The target was a Replication factor A C-terminal domain-containing protein from Strophariaceae.

Target sequence: MPLLNWNIGRYRILAKVVDFYPLQLKDAFYQECSLCKKEIPNKQVACFKCGDSDHEYVRYFYQMYIMIEDQGGEQIKISINDKCPLLNGLKRAHLHDDKSTLHQFCKRVDPLVGNLTTMHDKLVSGQTVNLEAVTPLLCFEIDTWVVVPEAIRAFSLNRYEPAPSAS

Starting minibinder sequence: NKAKEYKAFRKLMQKFIALVKKILDKIIKKLGGSEELEEIKEKILKAVASKLMEISFDLFGVNSNQ

Predicted complex (target, then binder):
């Protein structure tokens, strides 16, 4: 059960990763026009509204989510974005076009979601798959934030470590 | 319990995607099959699966930031 505490803070939670989004890690980014600050759909190469014919104002940002589940069965959606220390020093790029950067990104997130990527590939192809992923129990350090004005609680990943030897 | 509901949702999602694949395979066979049609099928399946996963995160995850 999520707490009704609205305090901005950093919390630790013992949980397992049960899923991630987007389905494929190559899609874990978005494009933004730096002129109008609007998202550019990933199929487009530039902001057509601003007439950016030289692709001068396209910026890239990492965007991905994991779903974690605590021992009580409560699930929290946690964002992993450019501010996450897991991605420190990794350049921003169009992950469909920059395979080297995609490889590095995948290696950074592999300890969290690597065993789930095969499940997603089979699911997308319409194959029968074992939906019960086996992921390690981890101690997540998450940052909480209240999005103003909506007063909605948001969660972002700071770091994680193996769970203490309790099993 | 949300964890059990999420597991049930994923099972339904798998079945639905498999059904869509079966329907598309029948259509492609009637059209004579081609590499282009198979690519369209893959894009459709990815779009369906992606939308269902997005819905699952919206229904079963607590978070609205981003």
């Amino acid at each position: 059960m999520p707490l009704l505490n609205w305090n901005i803070g950093r919390y630790r939670i013992l949980a397992k990763v049960v899923d991630f989004y987007p389905l494929q890690l190559k899609d874990a980014f978005y494009q933004e026009c730096s002129l109008c600050k609007k998202e550019i759909p990933n199929k487009q190469v530039a902001c057509f509204k601003c007439g950016d014919s030289d692709h001068e104002y396209v910026r890239y940002f990492y965007q991905m989510y994991i779903m974690i589940e605590d021992q009580g069965g409560e699930q929290i959606k946690i964002s992993i974005n450019d501010k996450c220390p897991l991605l420190n020093g990794l350049k921003r790029a169009h992950l469909h076009d920059d395979k080297s950067t995609l490889h590095q990104f995948c290696k950074r997130v592999d300890p969290l979601v690597g065993n789930l990527t095969t499940m997603h590939d089979k699911l997308v192809s319409g194959q029968t798959v074992n939906l019960e992923a086996v992921t390690p129990l981890l101690c997540f350090e998450i940052d909480t934030w209240v999005v103003v004005p909506e007063a909605i609680r948001a969660f972002s990943l700071n770091r994680y470590e193996p769970a203490p030897s309790a099993s | 319990n949300k964890a059990k509901e999420y597991k049930a949702f994923r099972k339904l999602m798998q079945k639905f995607i498999a059904l869509v694949k079966k329907i598309l395979d029948k259509i492609i066979k009637k059209l004579g099959g081609s590499e282009e049609l198979e690519e369209i099928k893959e894009k459709i399946l990815k779009a369906v699966a992606s939308k269902l996963m997005e819905i699952s995160f919206d229904l079963f995850g607590v978070n609205s930031n981003q």

All structures and effects on binding described here were computed rather than measured.

In the first step, the binder substitutions Lys46Arg+Val62Ile were predicted to be harmless. Arg46, in helix 2, kept a hydrogen bond to target Gln24 but lost the salt bridge to target Asp27. Ile62, in the C-terminal loop, formed a backbone hydrogen bond with target Gln75. The starting design remained the parent sequence.

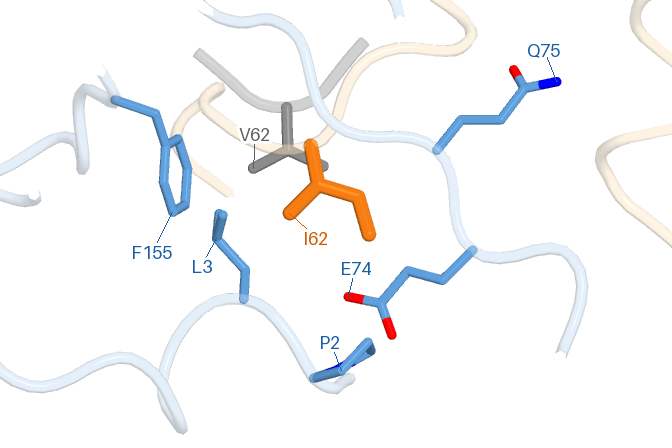
Val62Ile near target Glu74 and Gln75, with the old side chain gray, the new one orange and target residues blue. Each close-up shows one of several predicted models, with close polar atoms joined by dashes; the description keeps to bonds found in a majority of the models.

Arg10Phe+Phe57Leu left predicted binding about level and was not kept. In helix 1, Phe10 traded arginine's backbone hydrogen bonds and salt bridge to target Asp19 for nonpolar contact with target Met119, Leu123, Val129 and Leu131. Leu57, in helix 2, covered less of the target than phenylalanine but still reached its Phe20, Tyr21, Met67 and Lys77.

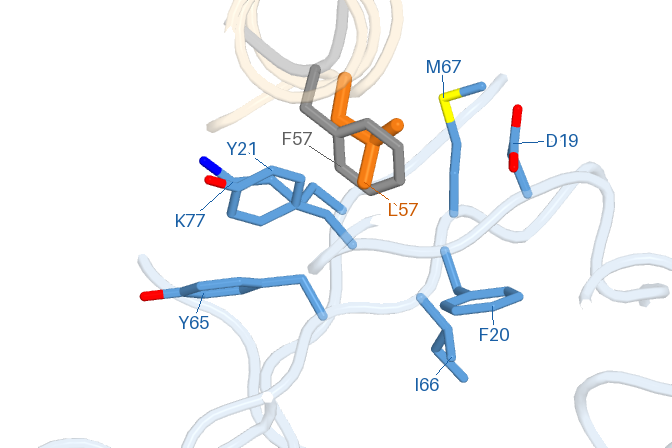
Phe57Leu beside target Phe20, Tyr21 and Met67.

The calculation was indifferent to Lys46Ile+Gly61Ala+Val62Ile, so the parent sequence stood. Ile46 exchanged polar interactions for contact with target Val124. In the loop, Ala61 settled against target Met67, Ile76 and Lys77, while Ile62 made backbone hydrogen bonds with target Gln75 and Lys77. Gains and losses may have cancelled.

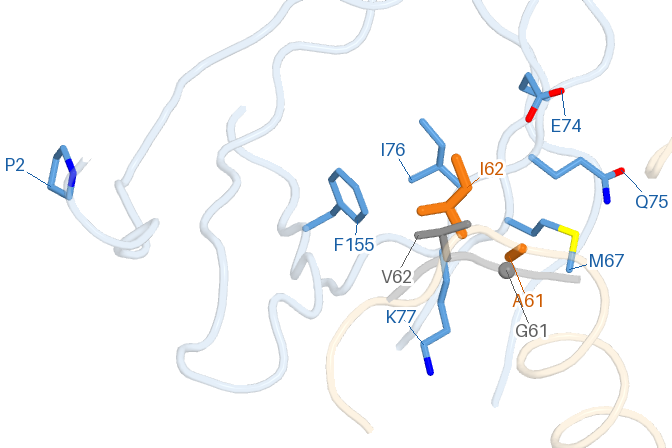
Val62Ile and Gly61Ala along target Gln75, Ile76 and Lys77.

Asn1Lys+Lys21Tyr+Phe57Leu was also predicted to be harmless and was set aside. Lys1 found no stable partner, and Tyr21 in binder helix 1 rested on target Gly126 as lysine had. Leu57 retained only target Met67 and Lys77, suggesting some tolerance for a smaller hydrophobic residue.

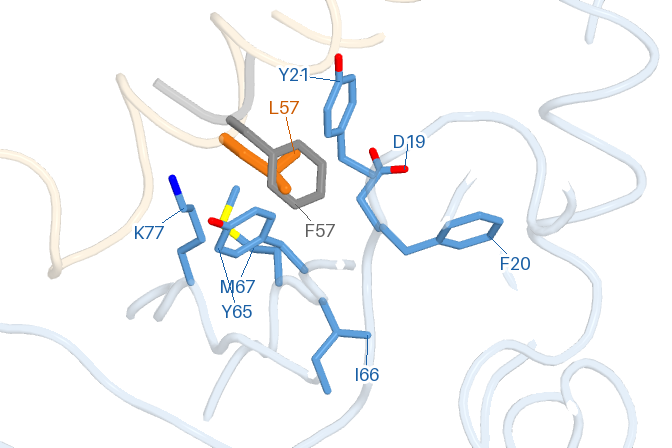
Phe57Leu near target Met67 and Lys77.

Ala49Trp+Met53Arg was strongly disfavored by the calculation and discarded. In helix 2, Ala49 had lain against target Val124, and Met53 against target Asp19, Tyr21, Leu23 and His120. The variant could not be placed reliably, so crowding by tryptophan or burial of arginine's charge remained conjectures.

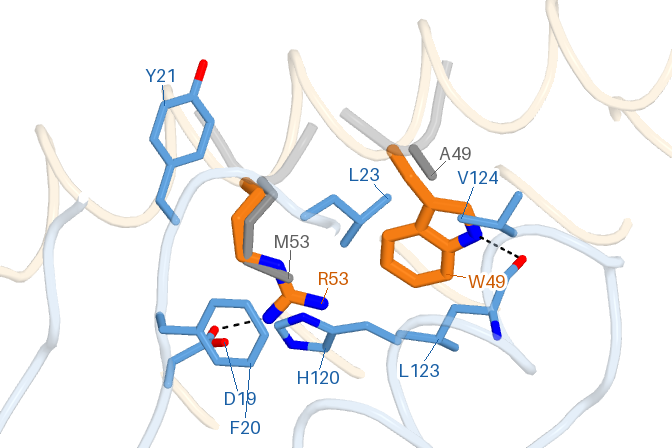
Met53Arg and Ala49Trp with target Tyr21, Leu23 and Val124.

With Ile17Leu+Phe60Leu, the modelled interface deteriorated, and the pair was dropped. Leu17 in helix 1 still met target Leu123, and position 60 in helix 2 only grazed the target before and after. Binder Tyr6, Lys7 and Met53 lost some contacts, but the local changes offered no clear explanation.

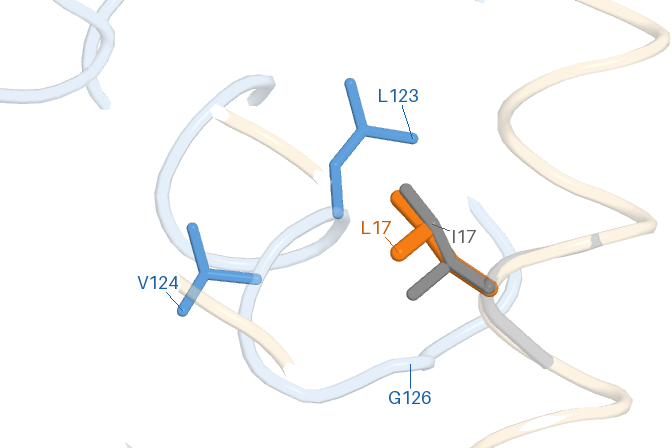
Ile17Leu beside target Leu123.

Lys46Ile+Val62Ile+Ser64Pro made little predicted difference and was not retained. Ile46 again met target Val124, while Ile62 made only glancing contacts. Pro64 in the loop added target Arg153 to the contact with target Ile152, although proline has no backbone NH to donate.

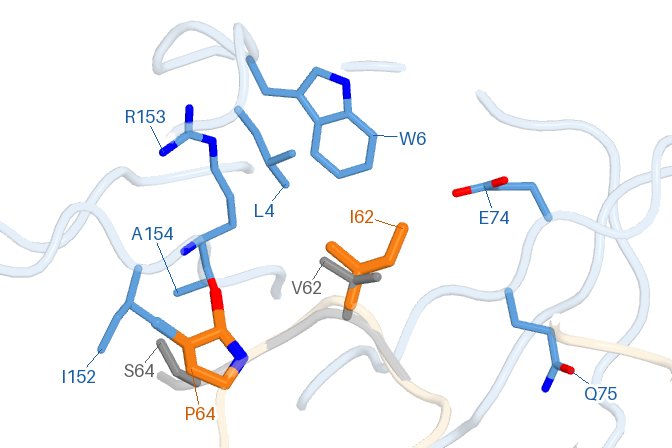
Val62Ile and Ser64Pro near target Gln75, Ile152 and Arg153.

Lys46Val+Asn63Asp+Ser64Asp was neutral in the calculation, leaving the parent sequence unchanged. Val46 gave up lysine's polar interactions, which again appeared dispensable. Asp63 loosened its contact with target Phe155, and Asp64 shifted from target Ile152 to Ala154 and Phe155. Neither aspartate formed a salt bridge with the target.

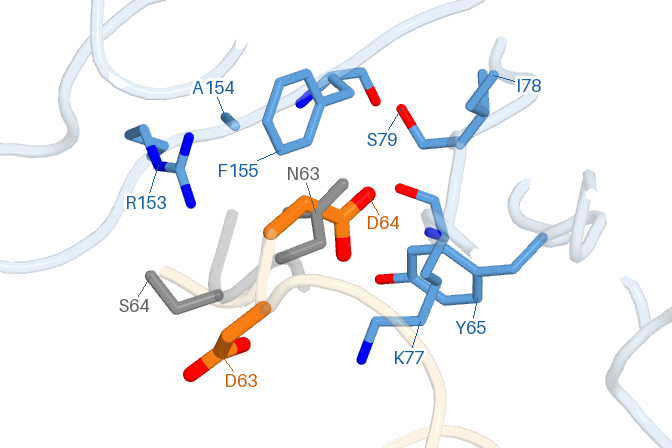
Ser64Asp and Asn63Asp near target Lys77, Ala154 and Phe155.

Val62Ile+Asn63Gly was predicted to strengthen binding and became the parent sequence. Where valine had hardly engaged, Ile62 lay against target Phe155 and paired its backbone with target Gln75 and Lys77. Gly63 hydrogen-bonded to target Lys77, and binder Ser64 and Asn65 gained hydrogen bonds to target Arg153, Tyr65 and Lys77. Since Ile62 had brought no net gain in earlier combinations, glycine's flexibility may have helped the loop lie along the target strands, though it was never tested alone.

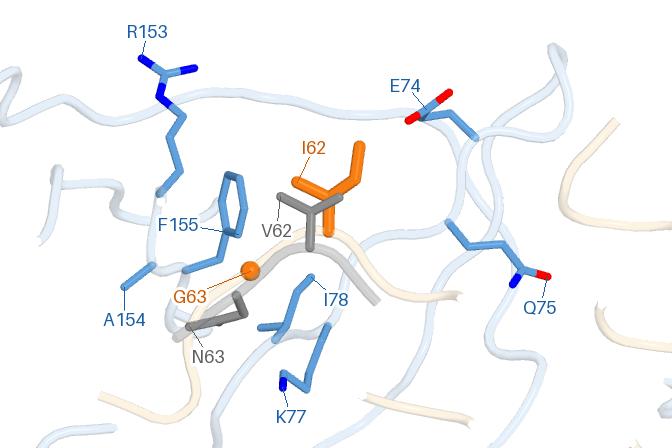
Val62Ile and Asn63Gly near target Gln75, Lys77 and Phe155.

On this new parent sequence, Ala49Asn+Gly61Leu was predicted to be very harmful and was rejected. Asn49 hydrogen-bonded to the backbone of target Leu123, and Leu61 contacted target Met67 and Gln75 through Lys77. However, binder Ala3, Tyr6 and Arg10 lost contacts. A polar group among leucines, or bulk at position 61, may have disturbed the fit.

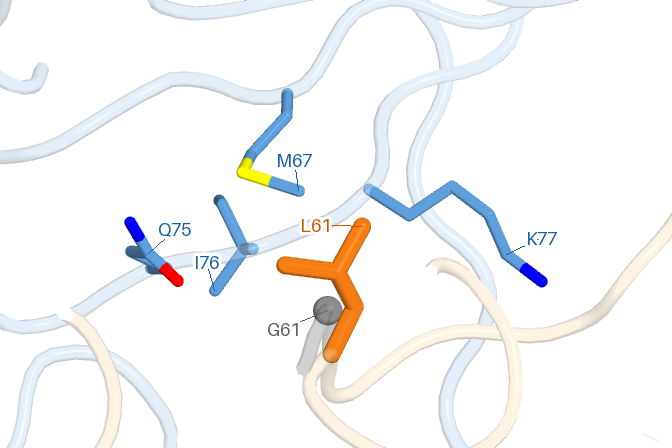
Gly61Leu against target Met67, Gln75, Ile76 and Lys77.

Lys21His+Ile62Glu was predicted to be harmless but was not adopted. His21 added a hydrogen bond to the backbone of target Ser125. Glu62 preserved the backbone pairing and the contact with target Phe155, and formed a salt bridge with target Arg153. The pairing evidently did not require isoleucine.

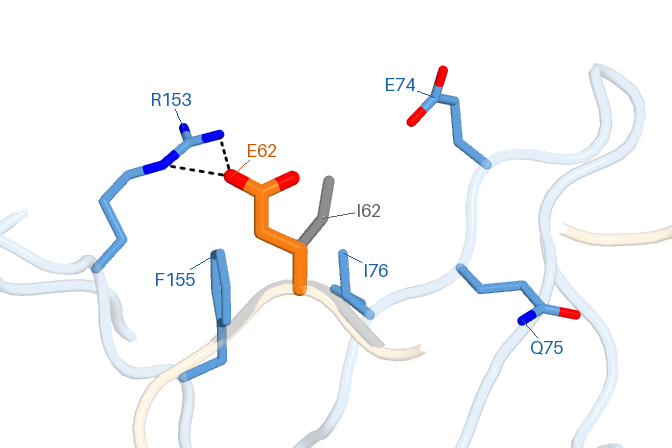
Ile62Glu near target Arg153 and Phe155.

The modelled interface held steady with Ala3Thr+Ser50Gln+Glu54Asp, as did the parent sequence. Thr3 in helix 1 added a hydrogen bond to target Glu69. In helix 2, Gln50 reached target Leu23 and Asp54 stayed against target Tyr21. Hydrogen bonds lost by binder Arg10 and Phe60 may have offset the gains.

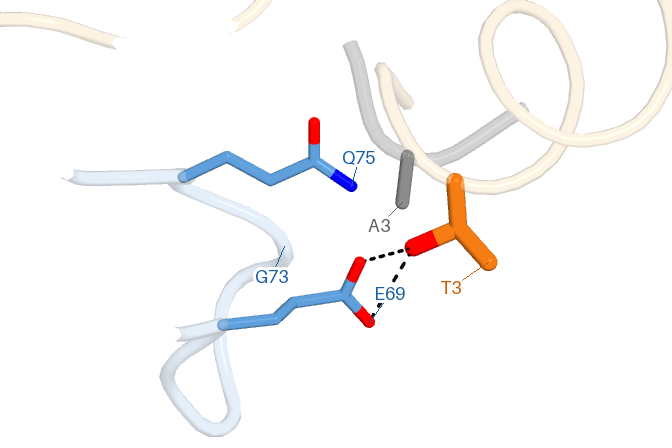
Ala3Thr beside target Glu69.

Ala49Gly+Gly61Gln was predicted to weaken binding greatly and was discarded. Gly49 lost the contact with target Val124, and glycine also tends to destabilize helices. Gln61 hydrogen-bonded to the backbone of target Lys77, but binder Ile62 and Gly63 lost their own bonds to that residue. The larger side chain may have displaced the loop.

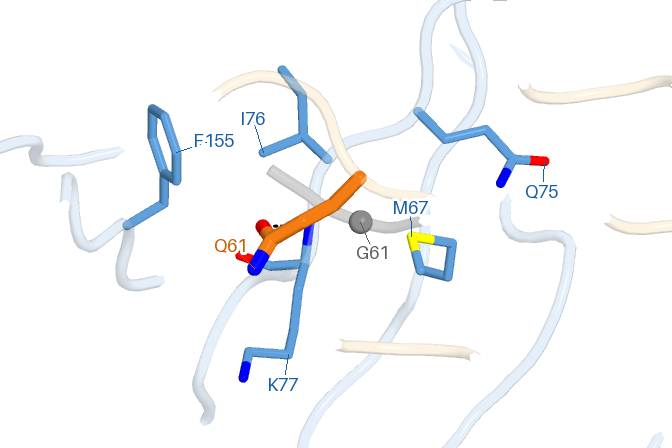
Gly61Gln near target Met67, Ile76 and Lys77.

The calculation disfavored Phe57Val+Gln66Asp, which was dropped. Phe57 had spanned target Asp19 through Tyr21, Tyr65 through Met67, and Lys77, whereas Val57 reached only Lys77. Terminal Asp66 exchanged contact with target Val147 for a hydrogen bond to target Tyr65. Valine was plausibly too short for a site where leucine had sufficed.

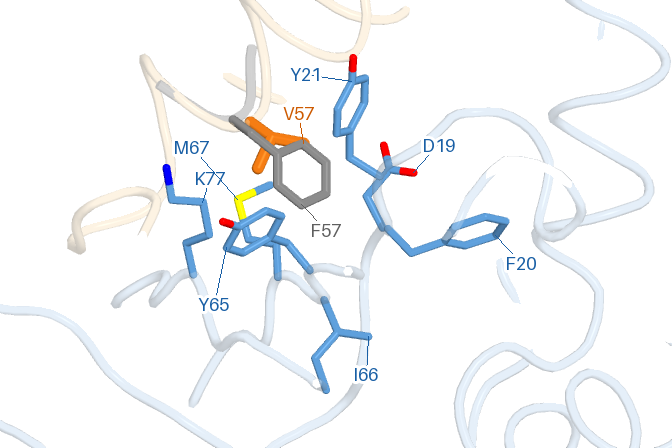
Phe57Val amid target Phe20, Tyr21, Met67 and Lys77.

Ala49Met+Glu54Asp+Ser56Gly had little effect on predicted binding and was not kept. Met49 spread across target Leu23, Leu123 and Val124, showing that a flexible nonpolar chain could fit there. Asp54 still met target Tyr21, and position 56 in helix 2 remained marginal to the interface.

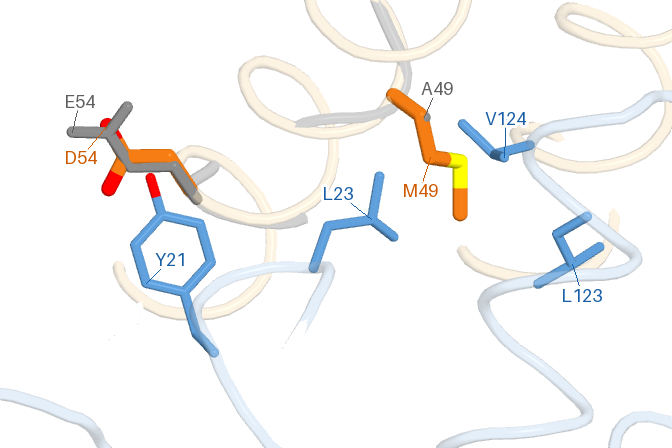
Ala49Met and Glu54Asp with target Tyr21, Leu23, Leu123 and Val124.

Gln14Phe+Met53Gln+Glu54Asn was predicted to be harmless, and the parent sequence stayed. Phe14 in helix 1 replaced a hydrogen bond to the backbone of target Val129 with nonpolar contacts to target Met119 and Val129. Gln53, uncharged and similar to methionine in length, kept its neighbors and hydrogen-bonded to target Asp19 and the Phe20 backbone. Asn54 remained on target Tyr21.

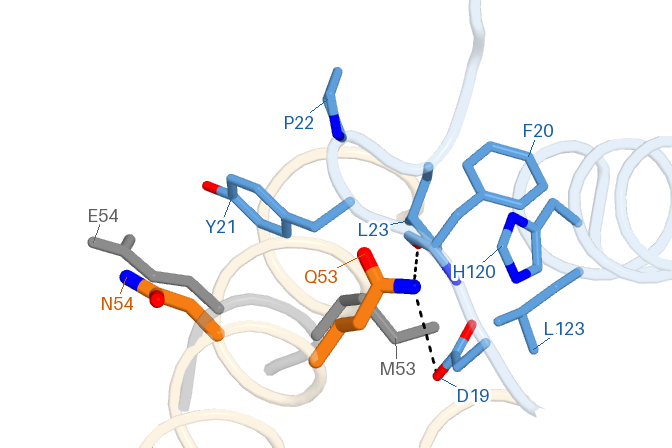
Met53Gln and Glu54Asn near target Asp19, Phe20 and Tyr21.

Leu19Lys+Glu54Lys was neutral in the calculation and was set aside. Binder position 19, in helix 1, had no lasting target contact in either form. Lys54 lay against target Tyr21 as glutamate had, suggesting that charge mattered little there.

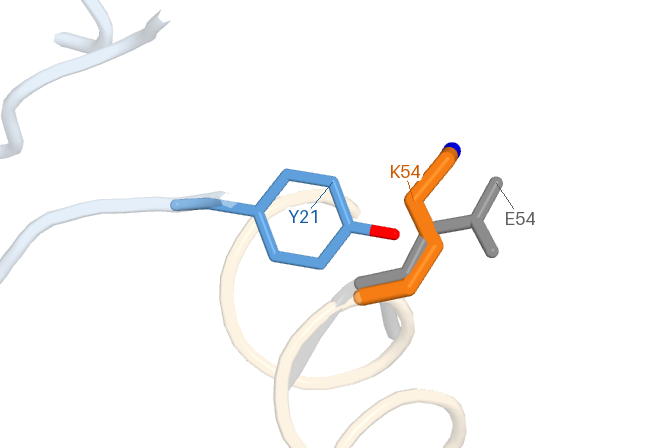
Glu54Lys beside target Tyr21.

The modelled interface deteriorated sharply with Arg10Glu+Met53Ile, which was rejected. Glu10 lost the salt bridge to target Asp19 and the hydrogen bonds to the backbone of target Val18 and Leu131. Ile53 left target Tyr21 and Leu23 for Tyr65 and Lys77, indicating a shifted pose. Since Phe10 had been tolerated, repulsion from Asp19 or isoleucine's branched shape seemed likelier causes than the missing bonds alone.

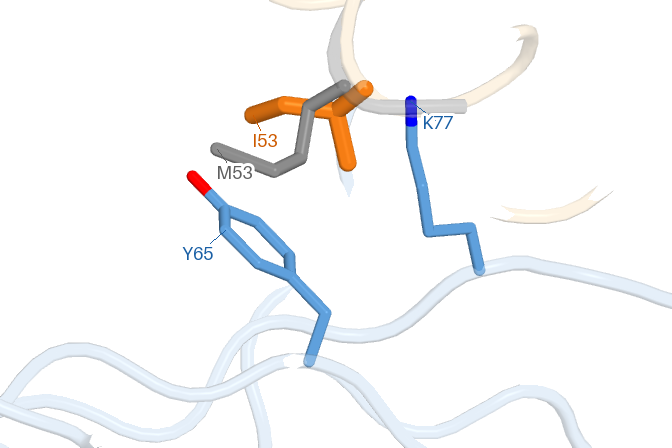
Met53Ile near target Tyr65 and Lys77, with the old binder laid onto the new pose.

Lys7Arg+Glu54Lys+Gly61Ala was predicted to be helpful and was carried forward. Arg7 in helix 1 kept lysine's salt bridge to target Glu132 and added another to target Glu69, as its broad guanidinium group allowed. Ala61 nestled against target Met67, Ile76 and Lys77, while Lys54 stayed on target Tyr21. The latter two substitutions had appeared in neutral combinations, making Arg7 a plausible but unproven source of the gain.

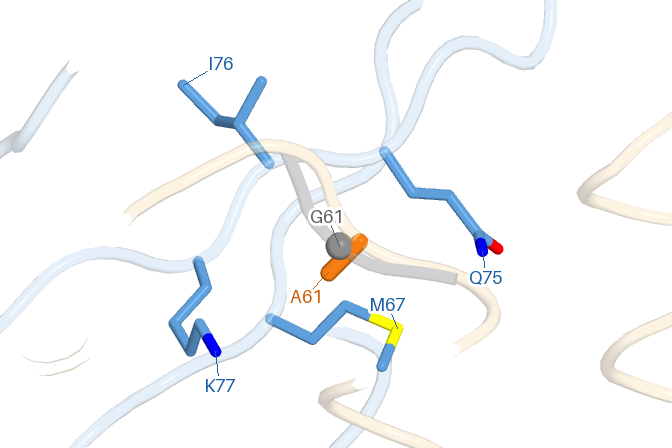
Gly61Ala against target Met67, Ile76 and Lys77.

The best design thus carried Lys7Arg+Glu54Lys+Gly61Ala+Val62Ile+Asn63Gly. The calculation favored it far above the starting design and modelled its interface with confidence.

Final sequence: NKAKEYRAFRKLMQKFIALVKKILDKIIKKLGGSEELEEIKEKILKAVASKLMKISFDLFAIGSNQ

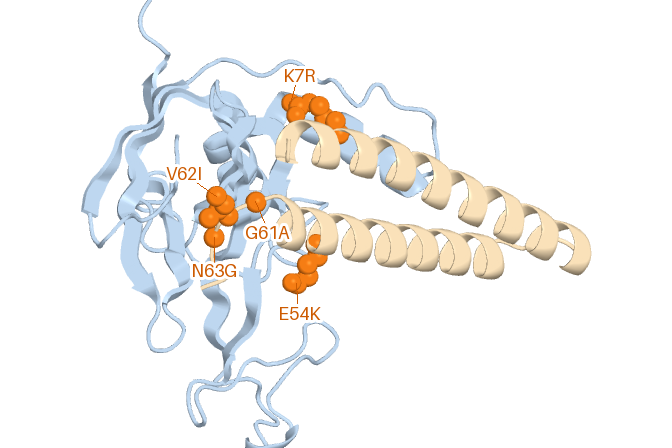
The final complex, with the target pale blue, the binder pale orange and side chains that differ from the start as orange spheres.

Taken together, the predictions favored a binder that engaged this target with both helices and the C-terminal loop. In helix 1, they favored Arg7 between target Glu69 and Glu132, Tyr6 and Arg10 near target Asp19, and Gln14 and Ile17 against target Leu123. Phenylalanine was tolerated at binder positions 10 and 14. In helix 2, they favored nonpolar alanine or methionine at 49 beside target Val124, an unbranched, uncharged chain at 53 over target Tyr21 and Leu23, and phenylalanine or leucine at 57 against target Met67. Binder positions 21, 46 and 54 were permissive. In the loop, they favored small residues at 61 and 63, flanking a residue 62 whose backbone paired with target Gln75 and Lys77.

The substitutions to avoid, each seen only in a disfavored pair, were glutamate at binder position 10, tryptophan, asparagine or glycine at 49, arginine or isoleucine at 53, valine at 57, and leucine or glutamine at 61. The pair Ile17Leu+Phe60Leu was also disfavored by the calculation.